Client: What is the target, and where does the binder sit on it?

Consultant: It is a minor capsid protein, or possibly one domain of it. The site combines a short helix, an exposed stretch of β-strand and a neighbouring loop.

Client: The binder is a nanobody, and I number residues sequentially along each chain.

The target sequence: MQWKPIIVTVKQDSGEEDALGNPIYSKVDIDTFNGRFTEYNQTDFAMLGYDTYSDSRKLLIPNFNRELYDNVVSFTVEGKVYNVDMYKDLTKYGLFYITRYRK

The starting nanobody: QVQLQESGGGLVQAGGSLRLSCAASGSLSGWNLMGWYRQAPGKEREFVAGISSRGIIVYADSVKGRFTISRDNAKNTVYLQMNSLKPEDTAVYYCAVTLASRARGGNDRYRLKDYWGQGTQVTVSS

How do they meet?

Consultant: The nanobody's CDR1 and CDR2 loops cover the target helix from Gln42 to Leu48. Its CDR3 follows the target strand from Val84 to Lys88 and reaches the loop around Asp70. Every structure and outcome discussed here is a computed prediction, not a measurement.

Client: Each step is made from, and compared with, the best design so far, which I call the reference. What does N32A in CDR1 do?

Consultant: Predicted affinity rises, and this becomes the reference. The binder's Asn32 only grazes the target's Met47, whereas alanine settles against it. A small nonpolar group plausibly suits methionine better than a polar amide does. Contacts also shift elsewhere: among other changes, the binder's Arg104 and Gly105 pick up the target's Asp70 and Lys11, while its Trp31 leaves the target's Met86.

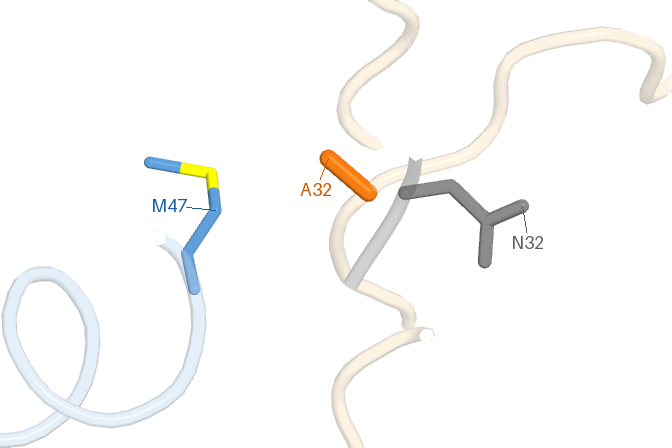
N32A beside the target's Met47, with the old side chain in gray, the new one in orange and target residues in blue. The close-ups each come from a single predicted structure, whose polar contacts are dashed; the discussion ignores those that don't recur across predictions.

Client: And Y59R, in CDR2?

Consultant: It scores level with the reference and is not kept. Tyrosine and arginine both merely brush the target's Gln42, so there seems to be little to gain or lose.

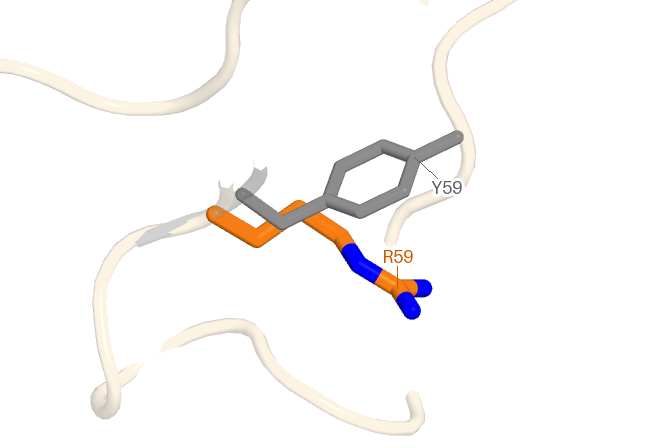
Y59R, with no target residue near enough to be drawn.

Client: What about R111N, in CDR3?

Consultant: Predicted affinity holds steady, so the reference stays. Asparagine rests against the target's Tyr87, as arginine does, which suggests that this contact needs neither a long side chain nor a positive charge.

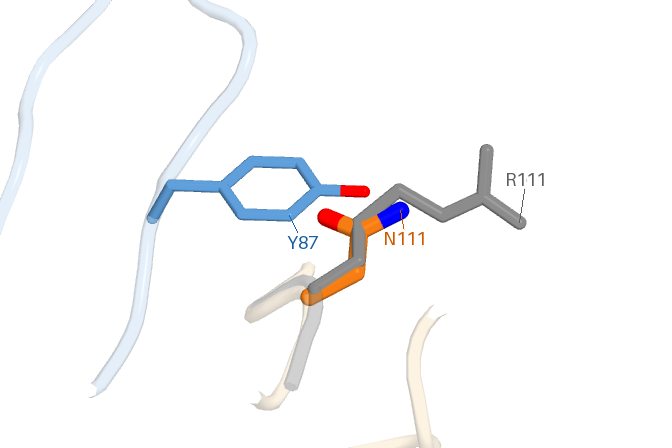
R111N next to the target's Tyr87.

Client: How does R104Y+G105F fare in the same loop?

Consultant: It scores far below the reference and is dropped. In the reference, the binder's Arg104 lies against the target's Asp70, and the backbone of its Gly105 hydrogen-bonds to the target's Lys11. The variant cannot be placed reliably, so its contacts are unknown. Two aromatic rings, one replacing a flexible glycine, may distort the loop, but neither mutation can be singled out.

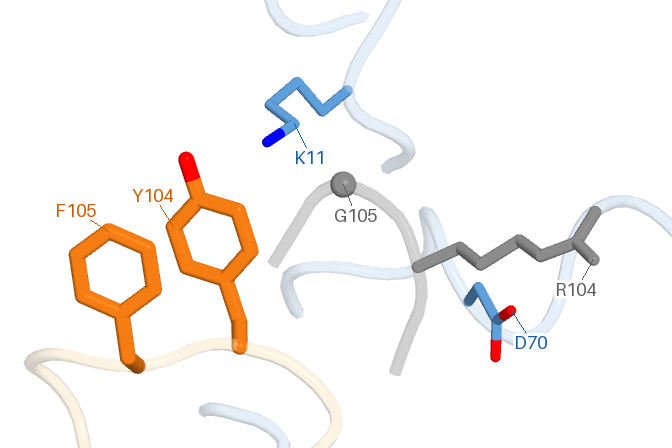
R104Y+G105F laid onto the earlier design's pose, with the target's Lys11 and Asp70.

Client: What happens next door, with A103K?

Consultant: No real change in affinity is expected, and alanine stays. Lysine keeps the contact with the target's Asp70 and adds a salt bridge to it. However, the binder's Arg104 loses that same aspartate and its Gly105 loses the bond to the target's Lys11, so the changes may cancel.

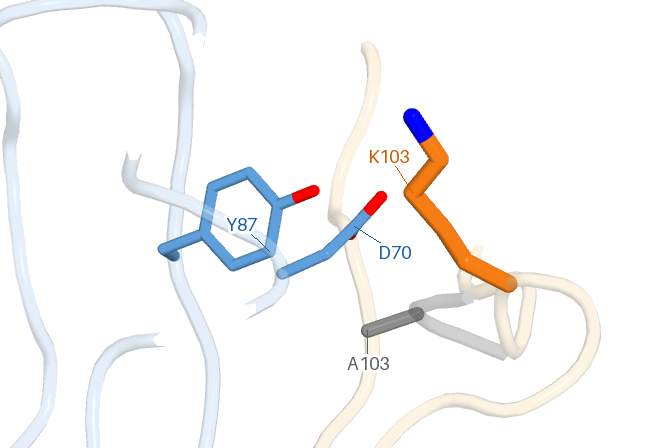
A103K with the target's Asp70 and Tyr87.

Client: And V58E+L112T, spanning CDR2 and CDR3?

Consultant: Predicted affinity falls sharply, and the pair is discarded. In the reference, the binder's Val58 touches the target's Ala46, while its Leu112 nestles among the target's Met86, Lys88 and Tyr97. No dependable pose emerges for the variant. Both mutations put polar groups into largely nonpolar contacts, and either could be responsible.

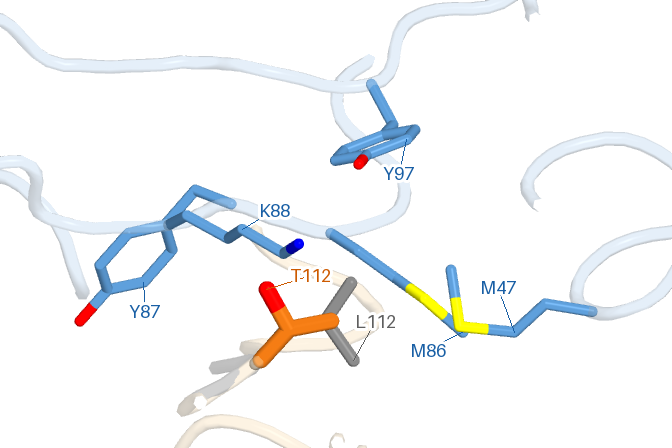
L112T laid onto the earlier design's pose, near the target's Met86, Lys88 and Tyr97.

Client: What does L112Y+D114R do in CDR3?

Consultant: It is expected to reduce affinity greatly, so the reference stands. Again the binding geometry is uncertain. Tyrosine may be too bulky for the leucine's place, and arginine puts a positive charge where the binder's Asp114 forms a salt bridge with the target's Lys88. This step cannot separate crowding from repulsion.

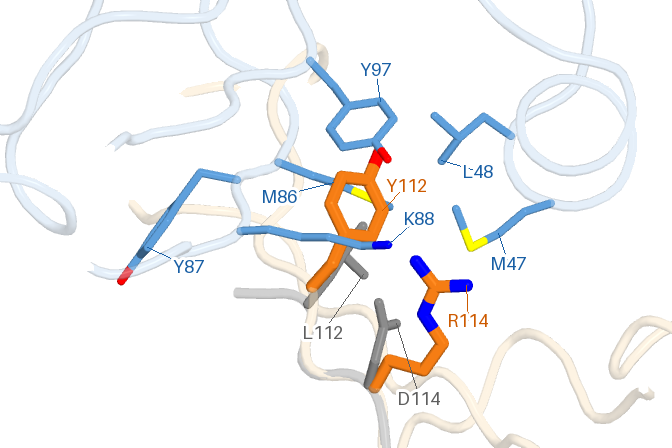
L112Y+D114R laid onto the earlier design's pose, around the target's Met86, Lys88 and Tyr97.

Client: How about D108L, earlier in that loop?

Consultant: It scores about the same as the reference and is left out. Aspartate skims the target's Asp85, and leucine only skims its Val84. The added hydrophobic surface apparently finds little to cover.

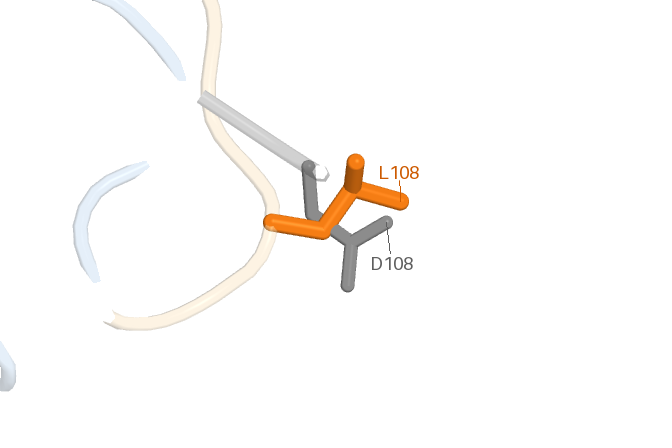
D108L, with no target residue close enough to show.

Client: And L112I on its own?

Consultant: Predicted affinity falls, so leucine stays. Isoleucine keeps the contacts with the target's Met86, Lys88 and Tyr97, and the backbone hydrogen bond with its Tyr87. The contacts therefore do not explain the loss. Perhaps branching next to the backbone makes for a poorer fit.

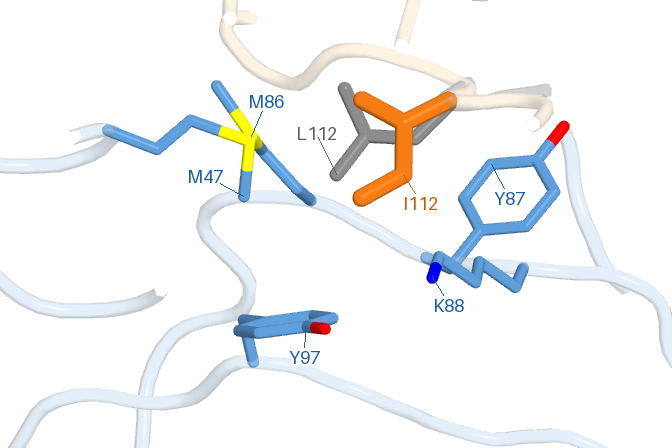
L112I among the target's Met86, Tyr87, Lys88 and Tyr97.

Client: What comes of T98L+R111Y, both in CDR3?

Consultant: The pair scores below the reference and is not adopted. Binder position 98 still meets the target's Met47, and position 111 still meets its Tyr87. The partners are unchanged, so they reveal neither the cause nor which mutation matters.

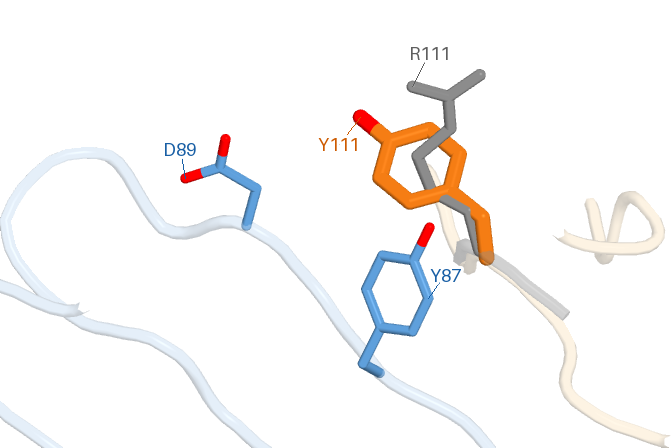
R111Y with the target's Tyr87 and Asp89.

Client: And the adjacent mutations R111V+L112I?

Consultant: They are expected to reduce affinity, and neither is kept. Both positions retain their partners. Elsewhere, the binder's Arg109 gains the target's Asp85 and its Arg104 loses the target's Asp70. Since L112I alone also scores below the reference, it may account for the result without any harm from valine.

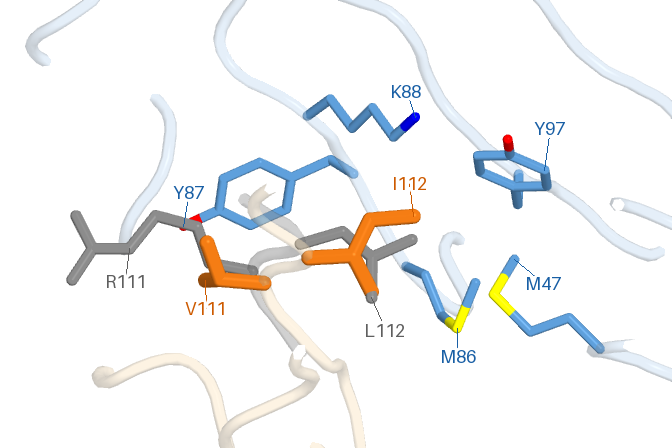
R111V+L112I beside the target's Met86, Tyr87, Lys88 and Tyr97.

Client: Staying in CDR3, what about R104K+L112N?

Consultant: Predicted affinity falls steeply, leaving the reference in place. Lysine preserves the contact with the target's Asp70. Asparagine keeps the backbone bond to the target's Tyr87 but no longer reaches its Tyr97, and the binder's Phe47 and Val58 lose contacts on the target helix. A polar amide in place of leucine is the likelier cause, though it is not tested alone.

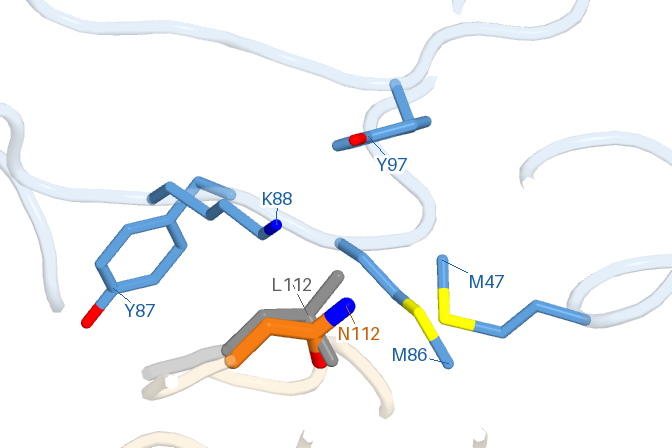
L112N with the target's Met86, Tyr87, Lys88 and Tyr97.

Client: What does R54Y do in CDR2?

Consultant: It scores on a par with the reference and is not carried forward. Arginine lies over the target's Met47 and Leu48. Tyrosine covers both and extends to the target's Gly49, without apparent benefit.

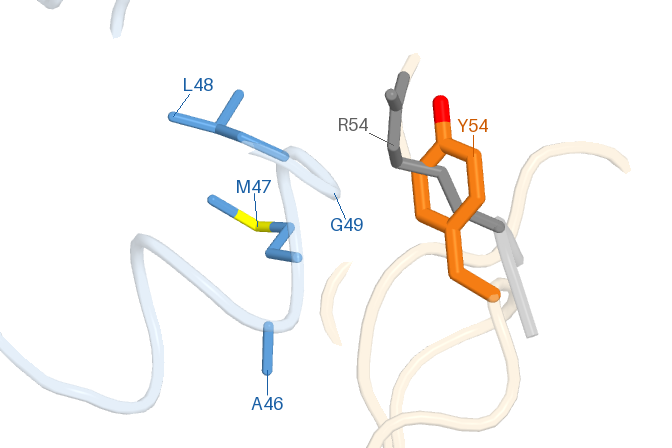
R54Y near the target's Ala46, Met47, Leu48 and Gly49.

Client: And R54G, at the same position?

Consultant: Predicted affinity is essentially unchanged, and arginine stays. Glycine makes no lasting contact with the target, giving up its Met47 and Leu48. With a ring and no side chain at all scoring alike, this position seems to contribute little.

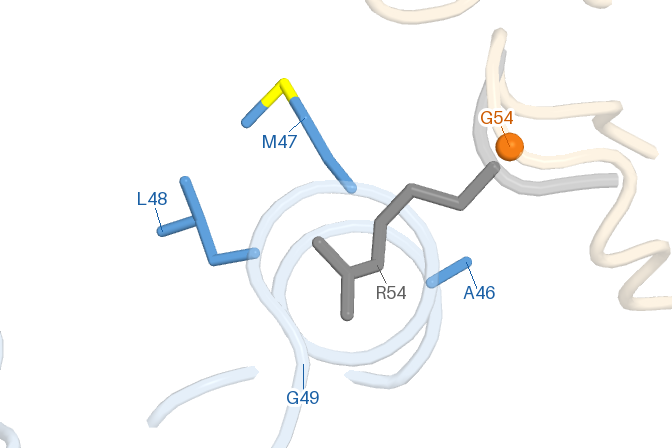
R54G near the target's Ala46, Met47, Leu48 and Gly49.

Client: How does R109I+Y110L fare in CDR3?

Consultant: It scores above the reference and replaces it, with N32A retained. The binder's Arg109 hydrogen-bonds to the target backbone at Asp70 and Val72 and touches the target's Val84. Isoleucine gives up those bonds and lies against the target's Val84, Met86 and Tyr87. At binder position 110, leucine keeps tyrosine's backbone bonds with the target's Asp85 and Tyr87, and its contact with Met86. Broader nonpolar packing along the strand is a plausible reason, but the credit belongs to the pair.

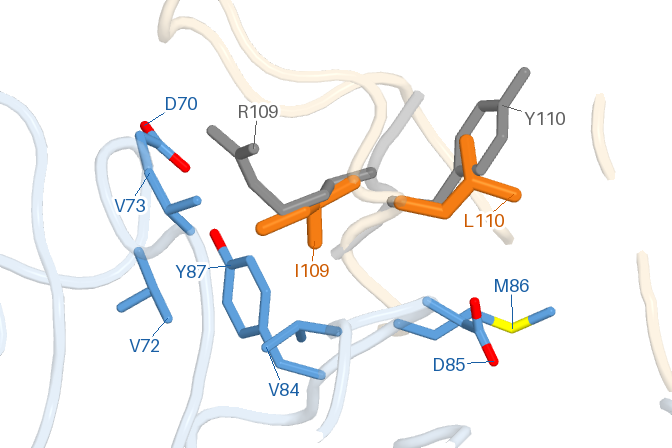
R109I+Y110L with the target's Asp70, Val72 and the strand from Val84 to Tyr87.

Client: From there, what does I109M+L112H do?

Consultant: It is expected to reduce affinity and is set aside. Methionine reaches the target's Asp70 but loses its Met86. Histidine holds the backbone bond to the target's Tyr87, yet loses the target's Met47 and Tyr97, both of which leucine touches in this reference. Thinner hydrophobic packing at either position could explain it.

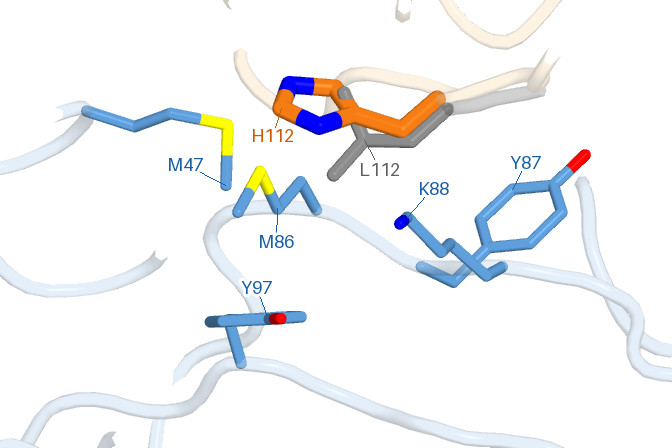
L112H among the target's Met47, Met86, Tyr87, Lys88 and Tyr97.

Client: What about S52G, in CDR2?

Consultant: It scores much like the reference, which keeps its serine. That residue touches the target's Ala46 and hydrogen-bonds to its backbone, while glycine hardly reaches it. The bond appears dispensable, perhaps because water can substitute.

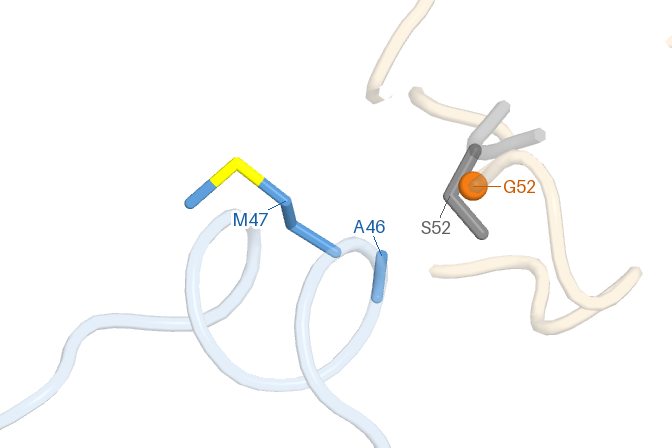
S52G beside the target's Ala46 and Met47.

Client: And A100L, in CDR3?

Consultant: Predicted affinity falls a long way, so alanine remains. The binder's Ala100 has no persistent target contact, and the variant has no trustworthy pose, so contacts offer no explanation. A small residue may be needed here for CDR3 to adopt its shape.

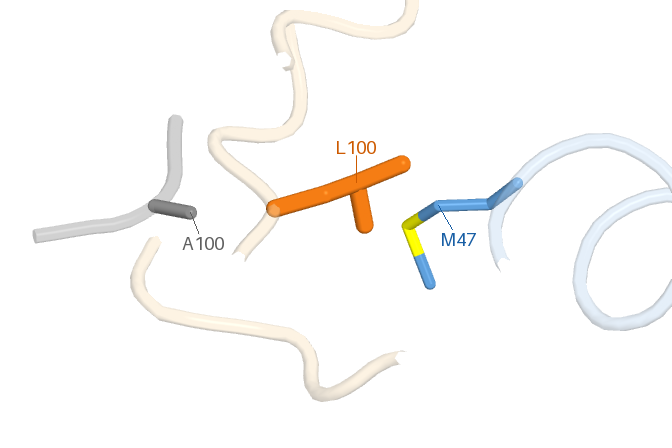
A100L laid onto the earlier design's pose, with the target's Met47.

Client: What is the outcome of S52N+L110G, in CDR2 and CDR3?

Consultant: It scores below the reference and is not kept. Asparagine retains serine's interactions with the target's Ala46. Glycine preserves the backbone bonds to the target's Asp85 and Tyr87 but has no side chain to lay on its Met86. That loss may matter, although the binder's Arg54 and Ile56 also lose helix contacts, so the CDR2 mutation may share the cost.

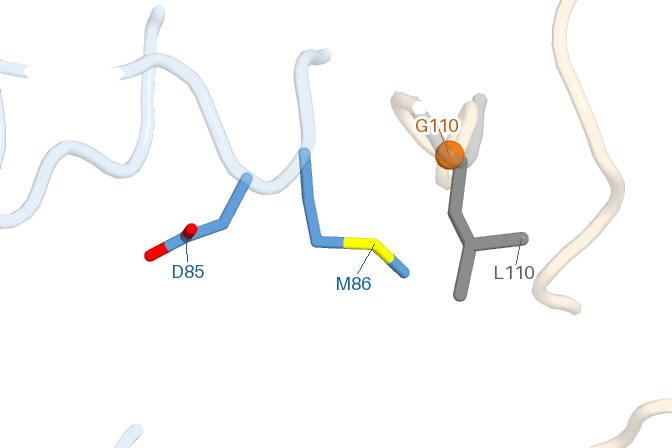
L110G with the target's Asp85 and Met86.

Client: Which design is best overall?

Consultant: The one carrying N32A+R109I+Y110L. It scores far above the starting nanobody, and its interface is predicted with confidence.

Its sequence: QVQLQESGGGLVQAGGSLRLSCAASGSLSGWALMGWYRQAPGKEREFVAGISSRGIIVYADSVKGRFTISRDNAKNTVYLQMNSLKPEDTAVYYCAVTLASRARGGNDILRLKDYWGQGTQVTVSS

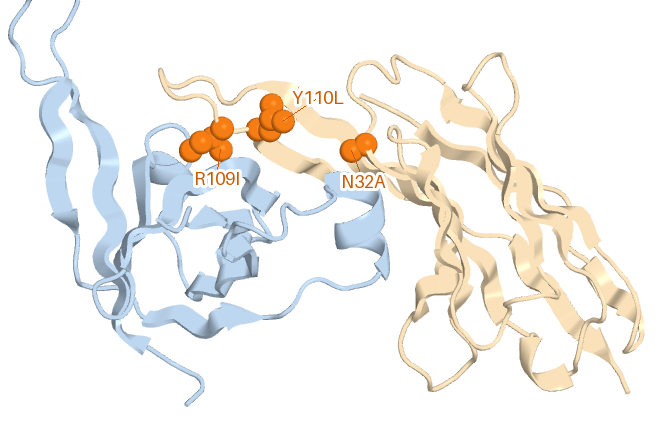
The whole final complex, with the target in pale blue, the binder in pale orange and the side chains that differ from the start as orange spheres.

Client: So what does this target want from a binder?

Consultant: The predictions favor a CDR3 that pairs its backbone with the target strand at Asp85 and Tyr87 and covers the surface around the target's Met86 with nonpolar side chains. On the binder, that means Ile109 together with Leu110, and leucine at 112, where even isoleucine lowers predicted affinity. Backbone pairing alone seems insufficient, since it survives in several lower-scoring variants. Against the target's Met47, binder position 32 favors alanine over asparagine.

They also favor leaving the binder's Ala100 small and avoiding polar or aromatic replacements for its Leu112. Keeping its Val58 nonpolar, Gly105 flexible and Asp114 acidic is prudent, although the evidence for those, as for the polar and aromatic replacements, comes only from paired mutations. The single mutations at binder positions 52, 54, 59, 103, 108 and 111 leave predicted affinity about the same, even when they add a salt bridge or remove a hydrogen bond. Well-fitted nonpolar contact around the target's Met47 and Met86 appears to count for more.